Substitutions in a minibinder against a bacterial DinB-like domain-containing protein

Target, a bacterial DinB-like domain-containing protein or one domain of it: MGAGFHVNDADRALLRQLRTLLLHLHKTLIDWQREEYELDHGTLQTTHLLQVIFNDEAFAWLRSMSGLIVRIDEALETRGQAPHKGGPYDAKGGPYEEPSIAPLVAQARELASPAAGSVYAERYHAALQELPEAVLAHRDLVTLLKLHNPPASA

Starting minibinder, 66 residues: MKKIVKKKEKILVDLSKYFKDSDEFWEAIVYFIEFKEAVKKGDKKYKKILKKLKKMLKKLIKKLKQ

Predicted structure:
Amino acid sequence: MGAGFHVNDADRALLRQLRTLLLHLHKTLIDWQREEYELDHGTLQTTHLLQVIFNDEAFAWLRSMSGLIVRIDEALETRGQAPHKGGPYDAKGGPYEEPSIAPLVAQARELASPAAGSVYAERYHAALQELPEAVLAHRDLVTLLKLHNPPASA
Amino acid sequence: MKKIVKKKEKILVDLSKYFKDSDEFWEAIVYFIEFKEAVKKGDKKYKKILKKLKKMLKKLIKKLKQ
């Protein structure tokens, strides 16, 4: 209780590392999906490719990862701006922030080890089977998550 | 708000000619994807995301001038 209000340097370092690895993994997976798309549709000019990345349903499965990256970035900015004043909600009861980084880390674990039966899980695993760069990015992410995983549930 | 989404998309497309492999450019792409999703869902968080995206685009454009 109260630990999430004054995040120690280790938690901030973990979030920064997590953001970096997720950004790299996201780029790797977008590039993999782009190559798959071009196999089906022919080589596209760069400007058309970005419009496809932004608008085509083939890339929709990656939106949860982009969402997590933004949430991590927001958490890093909020914690860097100490809860000196919480705005119109609660500035007196103590810092008004999310209690800890645990939900962000848990979401990262779920993305790195997705439950079977979703489009995300199928695409993620296909990329790992086809693209060595995805395997390396995945391993870096899993390694980071294991190093900072509390051993509560052996 | 769809006009703003199209405007930012065009800026990113134009910038891609100069920043293909830049990590900083890729961060802007991630923020644009989230901006577009937030607008589509009517999620008021789009305002914060857009503010950050504008800062990112300004930085990238400034690098072109240098």

The site is a helical surface of the target. Binder helix 1 lies against target T47, L50, F54 and N55. Helix 2 shares the hydrophobic patch at target L50 and F54 and also covers target I30, S66, I69 and V70, with salt bridges to target R19 and R63. Helix 3 presents lysines to the acidic target residues D73, E74 and E77.

All structures and binding outcomes here are computational estimates, and none has been measured. Each step modifies the parent sequence, meaning the best design so far, and is compared with it. Substitutions are always in the binder.

Step 1 makes W26Q in helix 2, where the tryptophan hydrogen-bonds to target H26 and rests against K27 and I30. For binding to the target, W26Q is predicted to be neutral, and it is not kept. Glutamine retains only target K27, but binder D21 gains a salt bridge to that lysine and binder I29 reaches target L50, which may offset the lost ring.

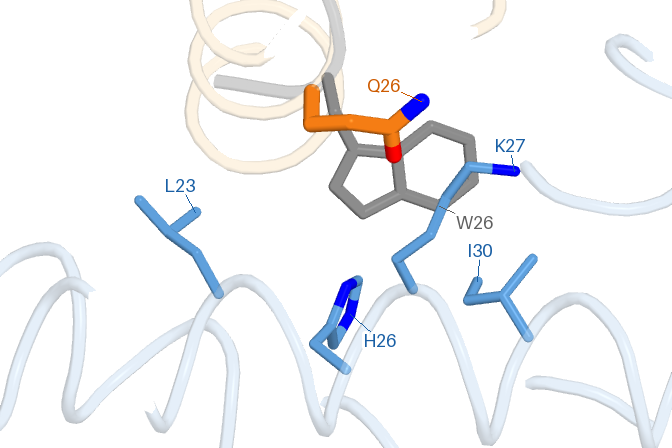
W26Q beside target L23, H26, K27 and I30, with the old side chain in gray, the new one in orange and target residues in blue. These views use one predicted model apiece and draw its polar contacts as dashes; the text follows the consensus of the predictions, so the two can differ.

Step 2 makes Y31I in helix 2, replacing a tyrosine that lies on target V70 and D73 and hydrogen-bonds to the latter. Relative to the parent sequence, Y31I seems to disfavor complex formation in the model and is dropped. Isoleucine only grazes those residues, suggesting that a short, branched side chain cannot match the ring's reach.

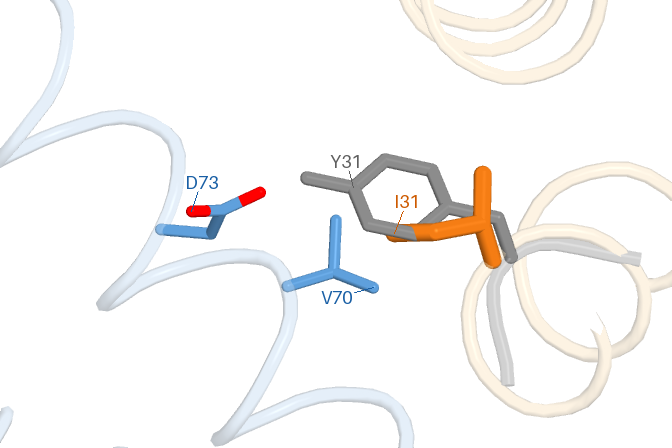
Y31I with target V70 and D73.

Step 3 combines L12I in helix 1 with I33T in helix 2. Both original residues touch target F54, and binder I33 also meets target R63. Modelled in complex, the variant is seemingly a weaker binder and is set aside. Binder I12 still touches target F54, but T33 does not, and helix 1 loses contacts with target L50 and N55. Poorer hydrophobic coverage is a plausible cause, though neither substitution is isolated.

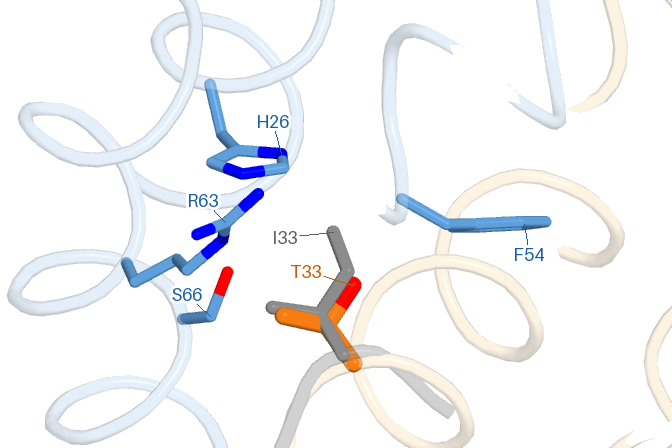
I33T with target H26, F54, R63 and S66.

Step 4 makes V30Y in helix 2, where valine sits against target S66 and I69. Predicted affinity is greatly decreased, and valine stays. The variant cannot be placed reliably on the target, so its contacts are unknown. Tyrosine may be too large for the space that valine fills.

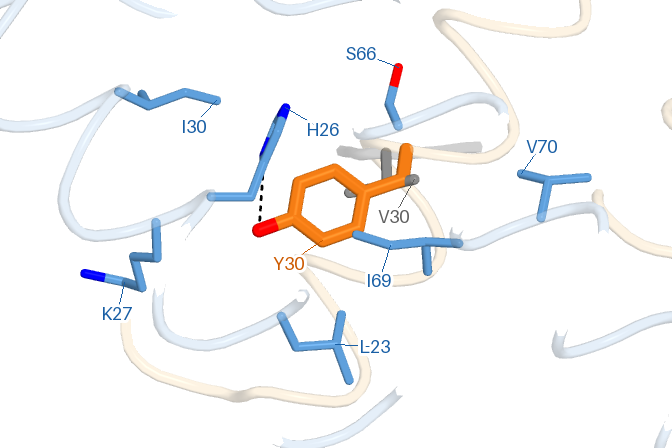
V30Y with target L23, H26, K27, I30, S66, I69 and V70.

Step 5 pairs W26Q with E34M in helix 2. The tryptophan contacts target H26, K27 and I30, while the glutamate lies along target S66, G67 and V70, hydrogen-bonding to S66 and the G67 backbone. With this pair, the modelled association seems to deteriorate sharply, and neither is kept. No dependable binding geometry emerges. Since W26Q alone is neutral, the loss probably comes from methionine or from the combination.

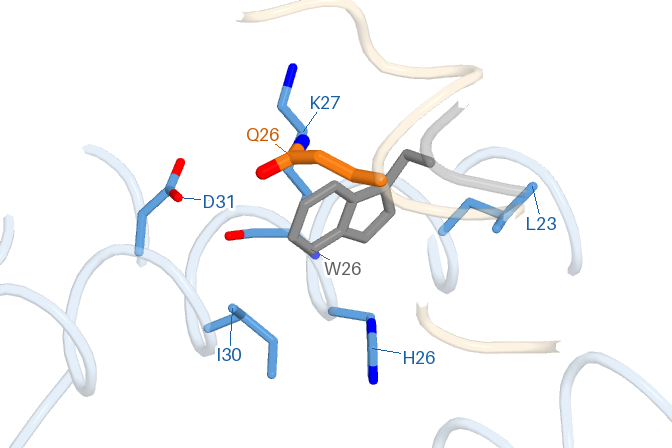
W26Q with target L23, H26, K27, I30 and D31, with the variant superimposed on the pose of the parent sequence.

Step 6 makes E34D, shortening the same glutamate beside target S66, G67 and V70. For binding to the target, E34D is predicted to be beneficial, and it enters the parent sequence. Aspartate gives up the hydrogen bonds, stays against target V70 and forms a salt bridge with target R71, while binder I33 gains contact with target S66. The shorter acid may fit more easily here while placing its charge near the arginine.

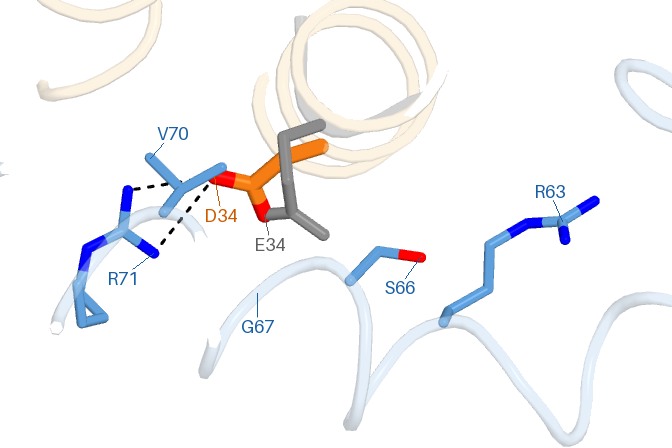
E34D with target R63, S66, G67, V70 and R71.

Step 7 makes D34S, replacing the aspartate that touches target V70 and pairs with R71. Relative to the parent sequence, D34S is expected to disfavor complex formation, so aspartate remains. Serine keeps the target V70 contact without the salt bridge, which suggests that charge matters here as well as small size.

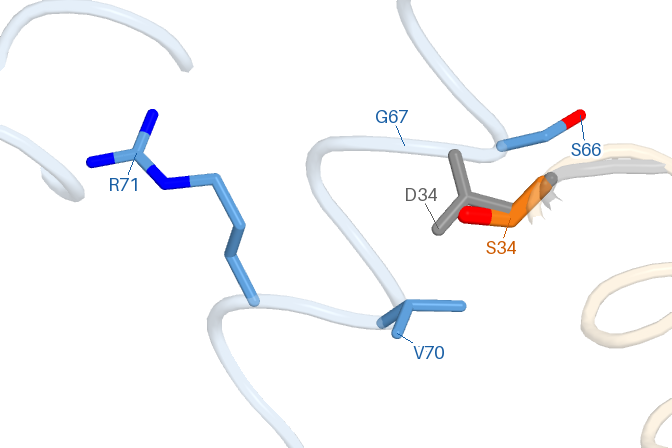
D34S with target S66, G67, V70 and R71.

Step 8 combines E27D and Y31L in helix 2. The glutamate pairs with target R19 and touches L23, and the tyrosine contacts target V70 and D73. The modelled variant is seemingly a much weaker binder and is discarded. Aspartate preserves the salt bridge but loses target L23, and leucine holds only target V70. Reduced packing at either position could contribute.

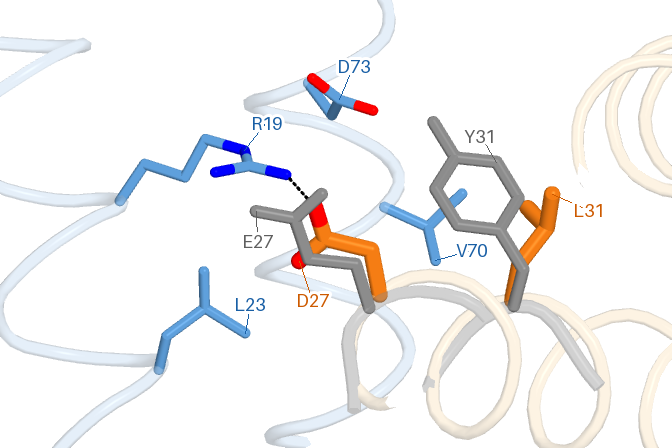
E27D and Y31L with target R19, L23, V70 and D73.

Step 9 makes E37W in helix 2, where the glutamate only brushes target R63 in the current parent sequence. Computed affinity is roughly matched, and the substitution is not adopted. Tryptophan rests against target R63, but the added contact apparently brings little net benefit.

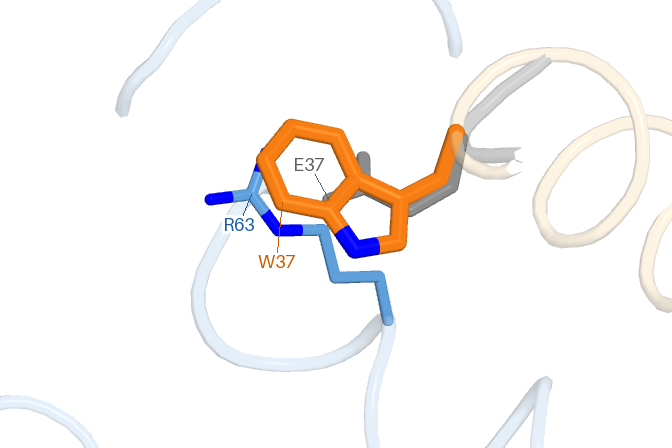
E37W with target R63.

Step 10 combines E9I in helix 1 with Y31R. The glutamate touches target F54 and hydrogen-bonds to N55, and the tyrosine covers target V70 and D73. With these substitutions, the predicted association deteriorates greatly, and both are dropped. Isoleucine meets target Q51 and F54 without the hydrogen bond, and arginine touches only target V70 despite the nearby acids. Binder K17 and F25 also lose target T47 and L50, respectively, so the damage may be spread across both helices.

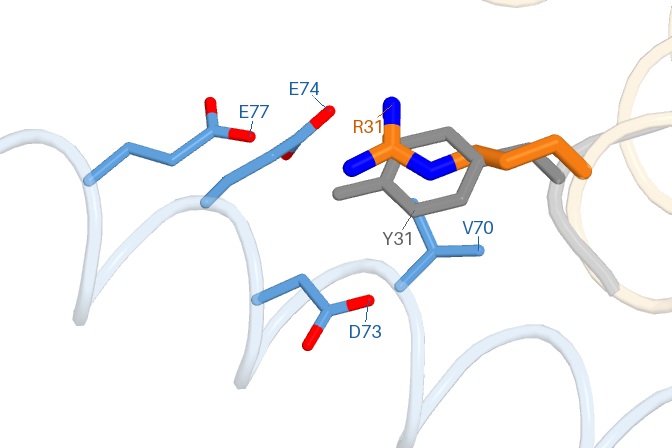
Y31R with target V70, D73, E74 and E77.

Step 11 makes E9F alone, at the glutamate that contacts target F54 and N55. For binding to the target, E9F is predicted to be detrimental, and glutamate stays. Phenylalanine lies against target L50, Q51 and F54, but the hydrogen bond disappears, and binder K17 and F25 lose the same contacts as in step 10. A hydrophobic residue here may remove a polar anchor and shift how the binder sits.

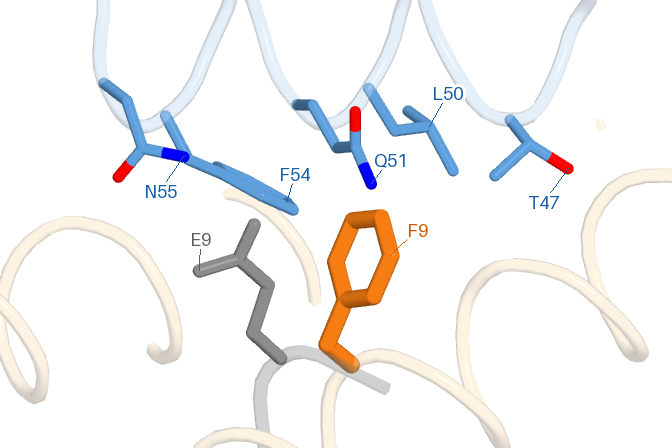
E9F with target T47, L50, Q51, F54 and N55.

Step 12 combines K20Y, in the loop between helices 1 and 2, with K48R in helix 3. Binder K20 scarcely reaches target T46, and binder K48 rests on target E74. Relative to the parent sequence, the pair seems to favor complex formation in the model, and both are carried forward. Tyrosine settles on target T46 and hydrogen-bonds to target R34, while binder W26 gains target L50. Arginine adds a salt bridge to target E74, although it approaches the like charge of target R71. Either substitution could account for the gain by extending the interface.

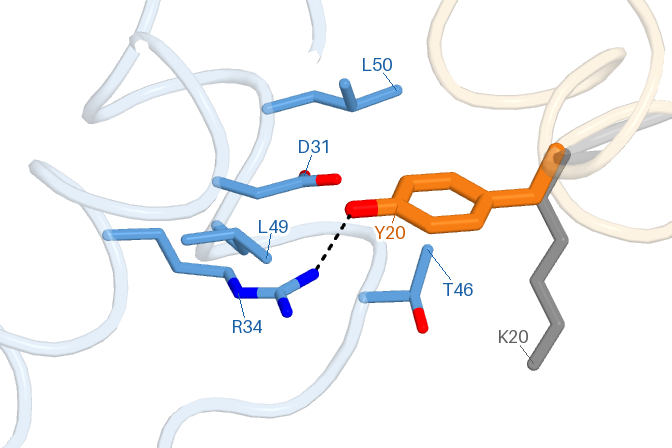
K20Y with target D31, R34, T46, L49 and L50.

Step 13 pairs V13I in helix 1 with E37M. The valine touches target T47 and L50, and the glutamate now forms a salt bridge with target R63. Modelled in complex, the variant is seemingly no different as a binder and is not retained. Isoleucine adds target Q51, and methionine replaces the salt bridge with packing on target R63. Both positions appear tolerant, unless opposing effects cancel.

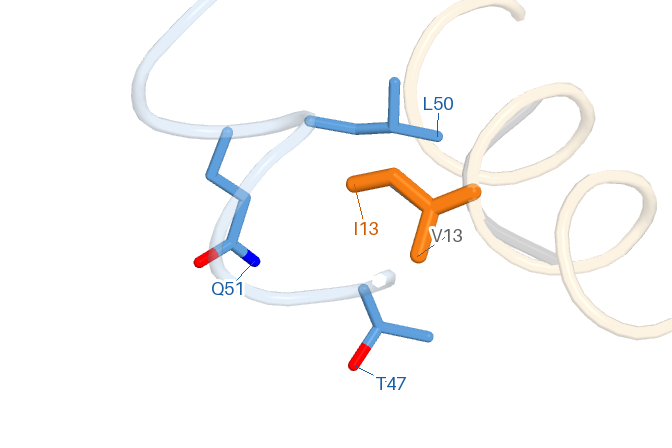
V13I with target T47, L50 and Q51.

Step 14 combines E37W and R48L, replacing residues that form salt bridges with target R63 and E74, respectively. Predicted affinity about matches that of the parent sequence, which is unchanged. Tryptophan lies on target R63, and leucine makes no persistent target contact. The binder's arginine thus seems dispensable, pointing indirectly to K20Y as the main contributor in step 12.

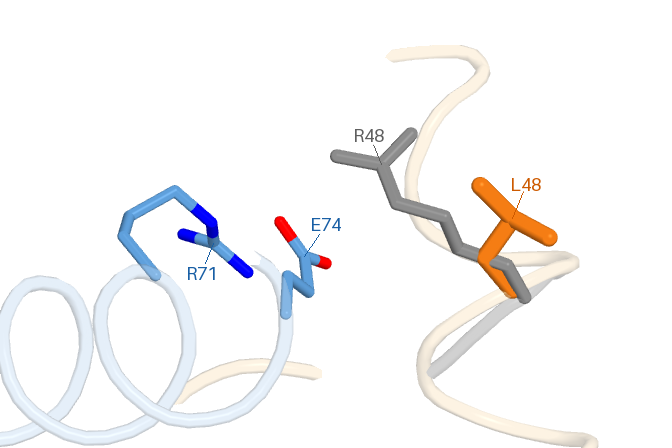
R48L with target R71 and E74.

Step 15 makes F32V and I33K in helix 2. Both original residues contact target F54, and the isoleucine also meets target R63 and S66. With this pair, the computed association seems to deteriorate severely, and it is rejected. Both new residues still touch target F54, and lysine hydrogen-bonds to target H26 but leaves R63. Binder E9 loses its bond to target N55, and binder W26 loses target L50. Removing a ring and placing a charge against a hydrophobic patch are both plausible costs.

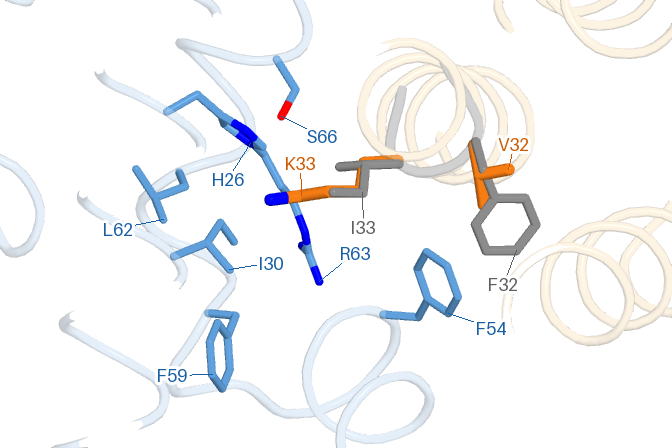
I33K and F32V with target H26, I30, F54, F59, L62, R63 and S66.

Step 16 makes Y31F, removing the hydroxyl from the tyrosine that lies on target V70 and hydrogen-bonds to D73. For binding to the target, Y31F is predicted to be neutral, and tyrosine is retained. Phenylalanine covers both residues without the hydrogen bond. Set beside the isoleucine, leucine and arginine variants, this suggests that the aromatic ring is the useful feature.

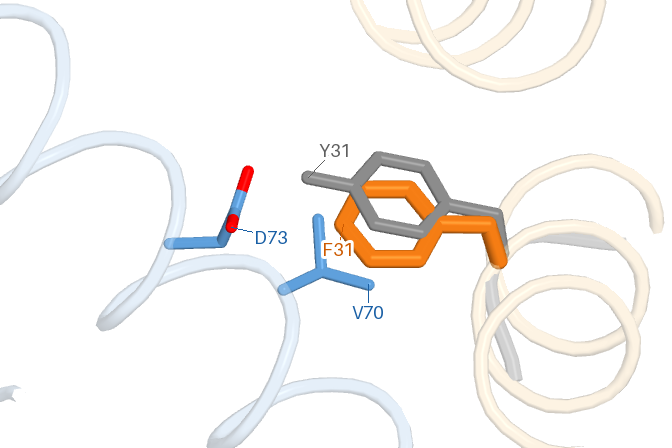
Y31F with target V70 and D73.

Step 17 combines F32R and R48Y. The phenylalanine rests on target F54, and the arginine pairs with target E74. Relative to the parent sequence, the pair is expected to disfavor complex formation strongly and is not kept. Binder R32 still touches target F54, and Y48 meets target E74 and hydrogen-bonds to E77, but binder Y20 and W26 lose target T46 and L50, respectively. Because position 48 tolerates leucine in step 14, F32R is the likelier cause, though it is not tested alone.

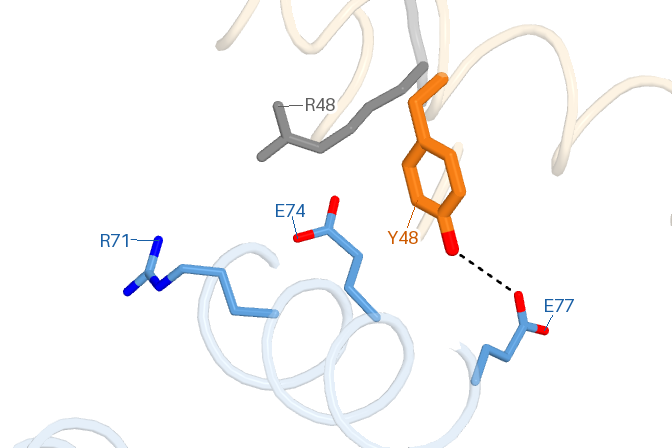
R48Y with target R71, E74 and E77.

The best design carries E34D, K20Y and K48R and is predicted to bind far better than the starting sequence: MKKIVKKKEKILVDLSKYFYDSDEFWEAIVYFIDFKEAVKKGDKKYKRILKKLKKMLKKLIKKLKQ

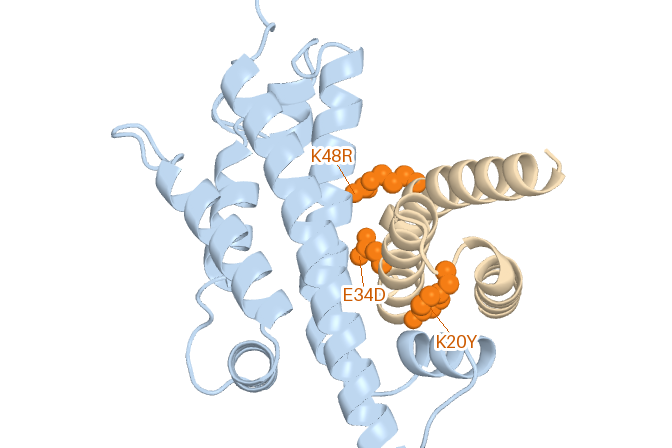
The whole final complex, with the target in pale blue, the binder in pale orange and the side chains that differ from the start as orange spheres.

The final interface is modelled with confidence. The predictions favor hydrophobic coverage of target L50 and F54, supplied by binder L12, V13, F25, I29, F32 and I33, together with a compact residue at position 30 and an aromatic ring at 31 over target V70 and D73. Among the polar contacts, they favor glutamate at binder position 9 for target N55, and probably tyrosine at 20 for target R34 and T46. Aspartate is the preferred residue among those tried at binder position 34, although its salt bridge to target R71 is absent from the final model and may not fully explain the benefit.

Binder positions 13, 26, 37 and 48 appear more permissive. The predictions argue against a bulky residue at 30, a nonaromatic one at 31, a hydrophobic one at 9 and an uncharged one at 34. On the evidence of paired substitutions only, they also discourage shortening binder E27, replacing the ring at 32, or putting a polar or charged side chain at 33.